User: What is the target, and where does the binder sit? The target is hydroxyacylglutathione hydrolase GloC from Acetobacteraceae, possibly just one domain: MKGWVVFMLQAQGMRLDVVPVTIARQNCSIFWEETTRTAVVIDPGGEVPHILEKIRQNDLKVEMILLTHGHFDHVGGAHDLREILSQKQREVVPVIGPAQADDFLLQGVEEQVKLFGAPDQNLKNVKVDRYLSGGEILEGAGRVFKVIIVTGHTPGHVAFFDEANKTLLAGDTLFAGTIGRTDFPYGNHDLLVREIKTKIFPLGDDIIVLPGHGRPTKIGIEKQSNPFLT

The starting minibinder, 81 residues long, is: MDRKEEALKLFRELAKQLKENGGSKEEIKELDFYLKRFKKLLKKGNLRYFAIAKKAIGIVKDKESLKETIEEFREAVFHGI

This is the structural model for those sequences.
Amino acid sequence: MKGWVVFMLQAQGMRLDVVPVTIARQNCSIFWEETTRTAVVIDPGGEVPHILEKIRQNDLKVEMILLTHGHFDHVGGAHDLREILSQKQREVVPVIGPAQADDFLLQGVEEQVKLFGAPDQNLKNVKVDRYLSGGEILEGAGRVFKVIIVTGHTPGHVAFFDEANKTLLAGDTLFAGTIGRTDFPYGNHDLLVREIKTKIFPLGDDIIVLPGHGRPTKIGIEKQSNPFLT
Amino acid sequence: MDRKEEALKLFRELAKQLKENGGSKEEIKELDFYLKRFKKLLKKGNLRYFAIAKKAIGIVKDKESLKETIEEFREAVFHGI
Repeated sequence: MKGWVVFMLQAQGMRLDVVPVTIARQNCSIFWEETTRTAVVIDPGGEVPHILEKIRQNDLKVEMILLTHGHFDHVGGAHDLREILSQKQREVVPVIGPAQADDFLLQGVEEQVKLFGAPDQNLKNVKVDRYLSGGEILEGAGRVFKVIIVTGHTPGHVAFFDEANKTLLAGDTLFAGTIGRTDFPYGNHDLLVREIKTKIFPLGDDIIVLPGHGRPTKIGIEKQSNPFLT
Repeated sequence: MDRKEEALKLFRELAKQLKENGGSKEEIKELDFYLKRFKKLLKKGNLRYFAIAKKAIGIVKDKESLKETIEEFREAVFHGI
């Protein structure tokens, strides 16, 4: 993750670690509150030992695991991470999200792994503790997230909006200079473009976008210069 | 935004650099075989092209000499899944 994003979040008392996971180098995000050391993990797609080491190094208590959508590189480590953390912390660490329309992907992680040539990453299907609907509010690690349904990449894709910290966990919707791919059978390019413009752009030009892949950006930058959205 | 065109361009670049950097005749031949399969699968929209791309990266014995192109190719194929 770029240093300017880390600096801005630290000035607000929020810490962010990003662990690139899987062959897709998906950005598993660990947000944590500095004084309490409580944390939320977003899209732990794989490399669970590496994620656990970051948690240990910062002495974090994980309160919830959030999933943006059902692709293997976002969810594939969630089963194991929940089991290990729940045992270590002696309390359930829930896996929350995405929307139920992505359940076929959540139960298809092992098939996805075969398709993408990633069988060596020990990725597993995940039975989530709670599916999400648009407009829900989640609280964890001193943060309040508004759940926003943003489809076109997958049928059940959600984004997590932390309005107080001007941050959007966008999964695979809006990227720096591009948008989520839509070339899978359930993908829909025109829908994704419309969903970004109607659900993400109105959040505000100064909102930091933390994407599932690549470097962070801002809504205002992409509004002006993203070739898929201009 | 033709992600597939970029991926194919980078696969060709990888094959070219393998030849220029002294890859074995076996590596070159095998990489050319997977390039042809990759192109065919891409044109048909067959998602098996992802697995072919991973195999192609695995053919290169001296990954350090081609590290930058391998990373660009991996990114072009697997970004935004």

Expert: This hydrolase offers a site made mostly of loops, with hydrophobic residues such as Ile23, Leu115, Phe116, Phe175 and Phe184 among histidines and charged groups, including Arg181. The binder meets it mainly through helices 3 and 4 and its C-terminal tail. All structures and outcomes here are computed predictions, untested by experiment.

User: What does G80W do? The binder's tail Gly80 only grazes target His153, Asp172, Phe175, Arg181 and His213.

Expert: Predicted binding is far weaker. The tryptophan lies against target Phe175, Thr178 and His213, while binder Phe50 loses Arg181. The bulk probably displaces the binder.

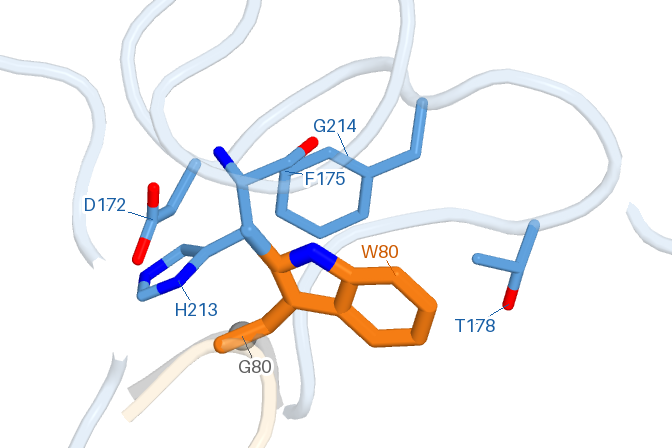
G80W beside target Phe175, Thr178 and His213, with the old side chain gray, the new one orange and target residues blue. Here and below, any dashes link polar atoms that lie close in one sampled model; the text goes by what most predictions agree on, which may be fewer bonds.

User: And R48P, where helix 3's Arg48 brushes target Leu115?

Expert: It underperforms badly in silico. Proline rests on Leu115, but binder Ile81 loses target His71 and Phe72. Lacking a backbone NH, proline may distort the helix.

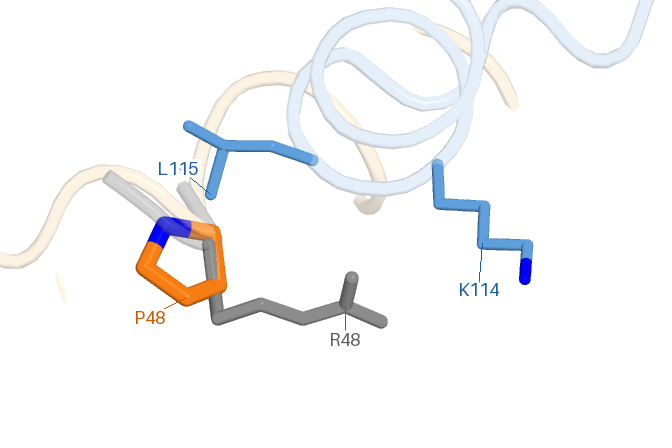
R48P near target Lys114 and Leu115.

User: Binder Arg3, in helix 1, lies against the similarly charged target Arg181. What about R3T?

Expert: Predicted binding is about unchanged, so the baseline stays. Threonine makes no lasting target contact, suggesting the arginine is dispensable.

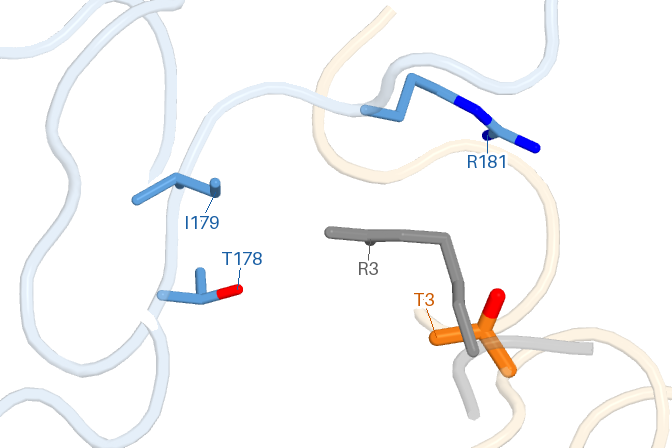
R3T near target Thr178, Ile179 and Arg181.

User: What about F50L? Helix 3's Phe50 touches target Phe116, Arg181 and Phe184.

Expert: The variant is less likely to bind, by the model. Leucine keeps only Phe116, and binder Ile81 trades target His71 for Arg181. A flat ring may bridge this space better.

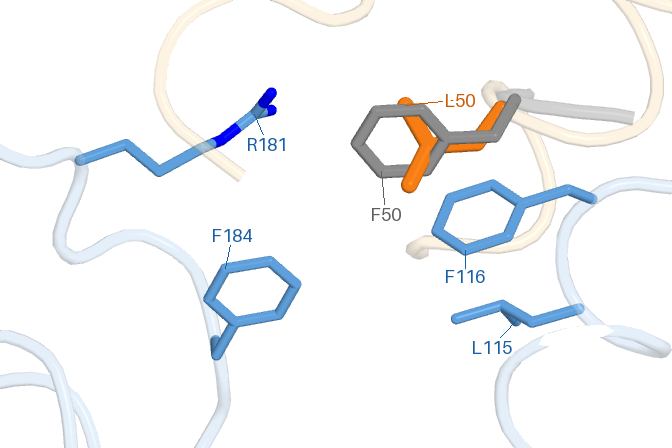
F50L with target Phe116, Arg181 and Phe184.

User: The binder's terminal Ile81 contacts target His71, Phe72, Asp73, Phe116 and Phe184, and its backbone hydrogen-bonds to His71 and His153. How does I81K fare?

Expert: It is much less likely to bind, and the model finds no reliable placement. Burying a positive charge among those rings is probably costly.

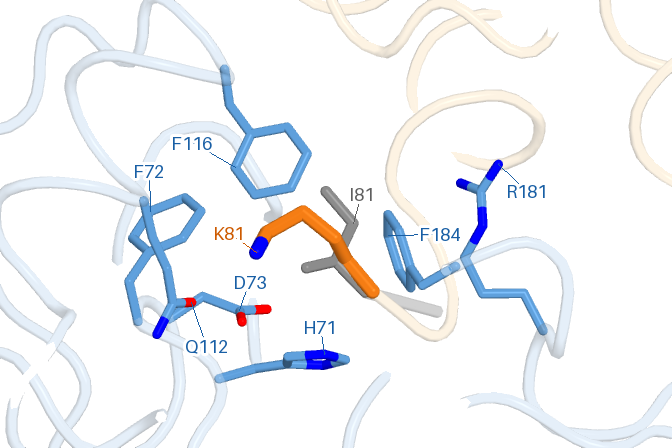
I81K among target His71, Phe72, Asp73, Phe116 and Phe184.

User: And L47M, where helix 3's Leu47 leans on target Leu115 and Phe184?

Expert: It performs about equally in silico and is not kept. Methionine retains both contacts and adds Phe116, while binder Lys54 loses its salt bridge to target Asp120. Either hydrophobic side chain seems to suit this patch.

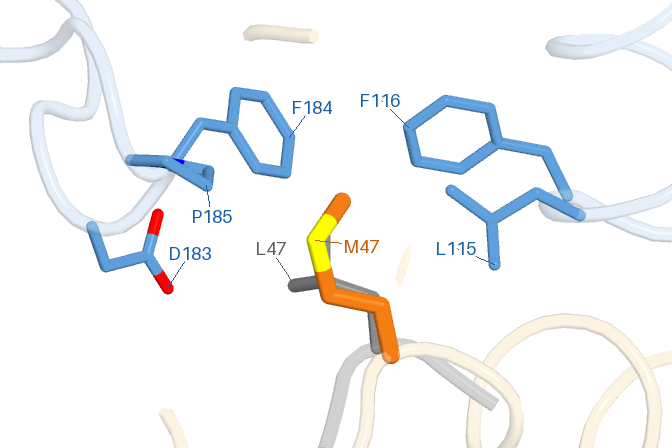
L47M with target Leu115, Phe116 and Phe184.

User: Back at binder Arg3, next to target Arg181, what does R3G do?

Expert: Predicted binding falls sharply, with no dependable arrangement. Since threonine is tolerated without steady contact, the likelier cause is glycine's flexibility unsettling helix 1.

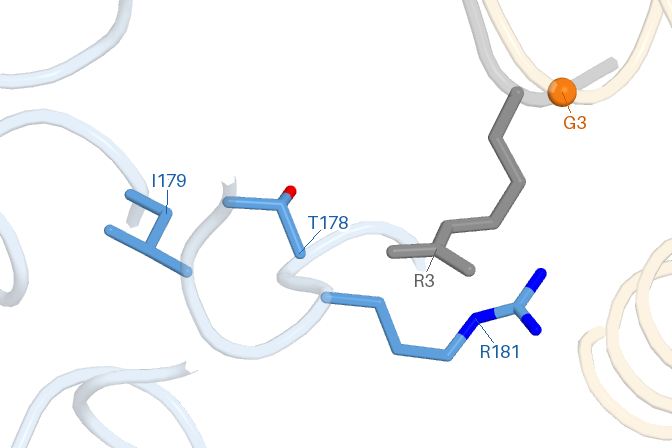
R3G laid onto the baseline's pose, near target Thr178, Ile179 and Arg181.

User: What if F50S replaces the ring touching target Phe116, Arg181 and Phe184?

Expert: This variant underperforms by a wide margin in silico. Serine touches only Phe116, and binder Ile81 slips off target His71 and Asp73. It probably leaves even more space unfilled than leucine.

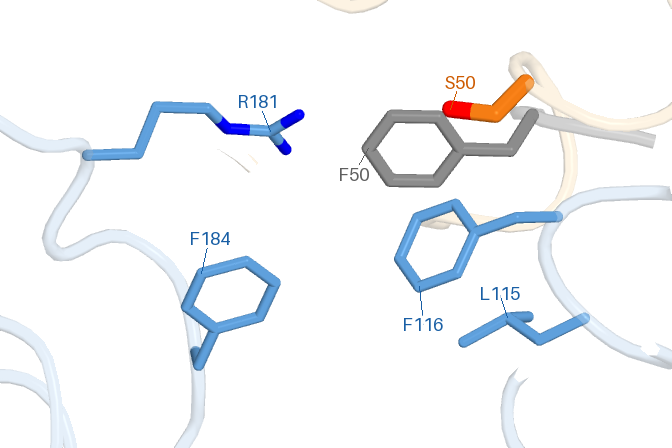
F50S with target Phe116, Arg181 and Phe184.

User: How about G80H, at the glycine skimming target Phe175, His213 and their neighbours?

Expert: By the model, binding is far less likely. Histidine meets target Phe175, Thr178 and His213, but binder Phe78 loses Ala24 and binder His79 loses Phe175. As with tryptophan, a ring seems to crowd the tail.

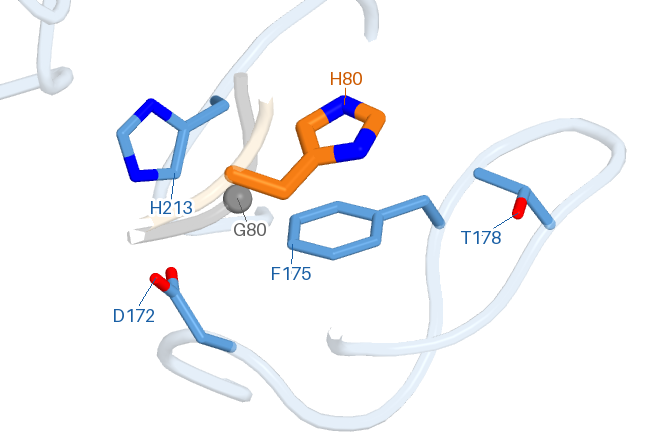
G80H beside target Phe175, Thr178 and His213.

User: What about A51L with K54L in helix 3? Ala51 lightly touches target Leu115, Phe116 and Gly117. Lys54 contacts Ile23 and Gly117, hydrogen-bonds to Gly117's backbone and forms a salt bridge with Asp120.

Expert: Predicted binding is much weaker, and the binder's position becomes uncertain. Leucine may be too large at 51 and cannot make the side-chain hydrogen bond at 54, but their effects cannot be separated.

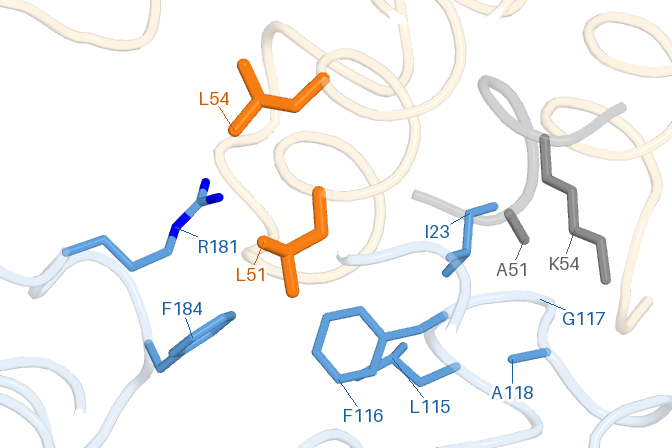
A51L and K54L laid onto the baseline's pose, near target Ile23, Leu115, Phe116 and Gly117.

User: And F50H, again at the ring contacting target Phe116, Arg181 and Phe184?

Expert: It outperforms in silico and becomes the baseline. Histidine keeps Phe116 and hydrogen-bonds to Arg181. Binder Arg3 gains a salt bridge to target Asp183, though Ile81 loses His71, Asp73 and Phe184. A compact polar ring plausibly suits a spot between an aromatic and an arginine.

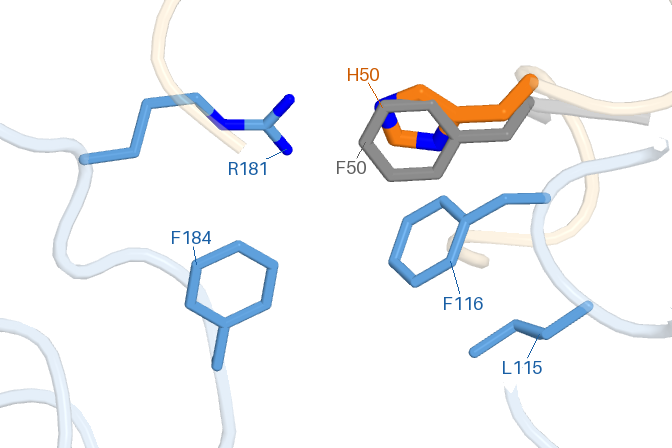
F50H with target Phe116, Arg181 and Phe184.

User: What do K54H and H79F do together? Lys54 engages target Ile23, Gly117 and Asp120, while the tail's His79 rests on Phe175 and His213.

Expert: Predicted binding is stronger, so both carry forward. His54 keeps Ile23 and the hydrogen bond to Gly117's backbone, without the Asp120 salt bridge. Phe79 retains its ring neighbours and adds target Gly214, while binder Arg3 loses Asp183. Better nonpolar packing at 79 may help, but neither substitution can be credited alone.

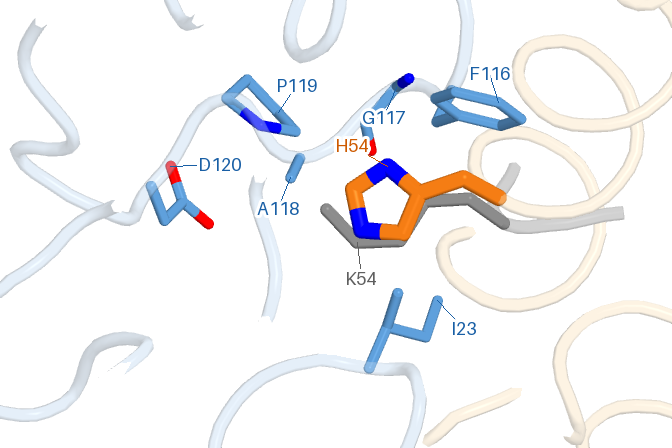
K54H near target Ile23, Gly117 and Asp120.

User: What about K4A? Helix 1's Lys4 now makes only glancing contact with target Asp183.

Expert: The variant is far less likely to bind, by the model, and has no trustworthy placement. So slight a contact does not explain this, though longer-range charge attraction might contribute.

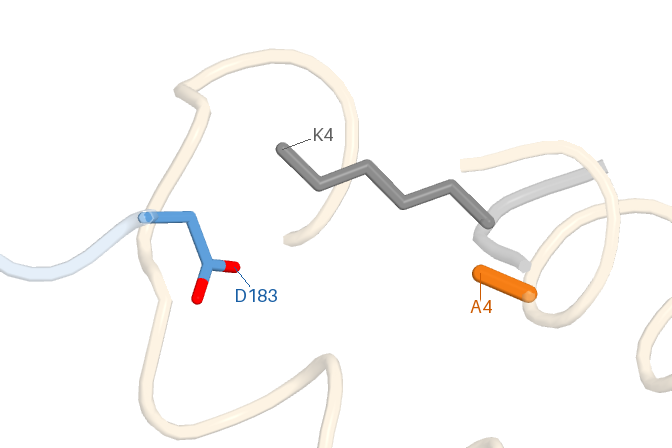
K4A laid onto the baseline's pose, near target Asp183.

User: How does H54S fare? Binder His54 touches target Ile23 and Gly117 and hydrogen-bonds to the latter's backbone.

Expert: Binding is predicted to be stronger, making this the baseline. Serine gives up Ile23 but keeps the Gly117 contact and bond. Binder Ala51's backbone hydrogen bond moves from target Leu115 to Phe116. A small donor may let helix 3 settle more snugly.

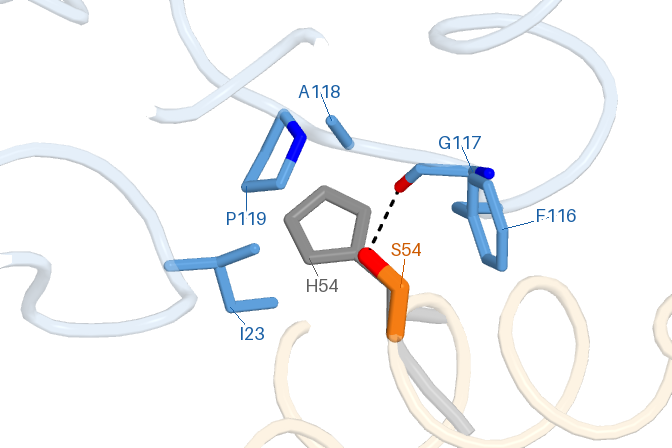
H54S near target Ile23, Phe116 and Gly117.

User: And L47I with H50Y? Leu47 contacts target Leu115 and Phe184, while His50 touches Phe116 and hydrogen-bonds to Arg181.

Expert: The pair underperforms in silico and is dropped. Both positions keep their partners, Ile47 adds target Asp183, and binder Tyr49, Ser54 and Phe79 gain hydrogen bonds. The contacts do not explain the decline, and neither substitution is tested alone.

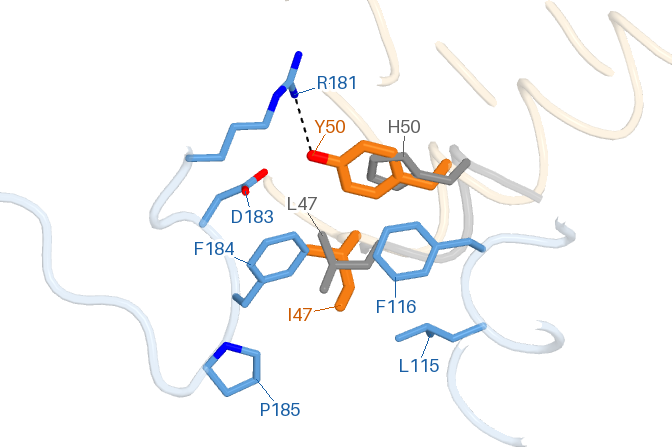
L47I and H50Y with target Leu115, Phe116, Arg181, Asp183 and Phe184.

User: Which design is best overall?

Expert: The one carrying F50H, K54S and H79F, with a confidently modelled interface and far stronger predicted binding than the start: MDRKEEALKLFRELAKQLKENGGSKEEIKELDFYLKRFKKLLKKGNLRYHAIASKAIGIVKDKESLKETIEEFREAVFFGI

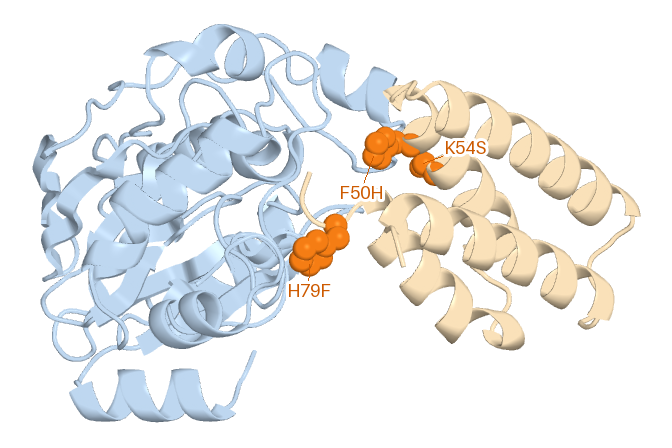
The final complex, with the target pale blue, the binder pale orange and side chains differing from the start as orange spheres.

User: What does this target want from a binder?

Expert: On helix 3, the predictions favor leucine or methionine at 47 against target Leu115 and Phe184, a compact polar ring at 50 between Phe116 and Arg181, and a small hydrogen-bond donor at 54 for Gly117's backbone. In the tail, they favor a ring at 79 against target Phe175 and His213, glycine at 80, and hydrophobic isoleucine at 81 against Phe72 and Phe116.

Binder Tyr49 and Val77's backbone also hydrogen-bond to target Arg181, while Arg74 and Phe78 cover target Ile23, though none of these is varied.

The predictions disfavor rings at binder position 80, lysine at 81, leucine or serine at 50, proline at 48, glycine at 3, alanine at 4, and the pairs A51L with K54L and L47I with H50Y. Extra contacts alone do not ensure stronger predicted binding.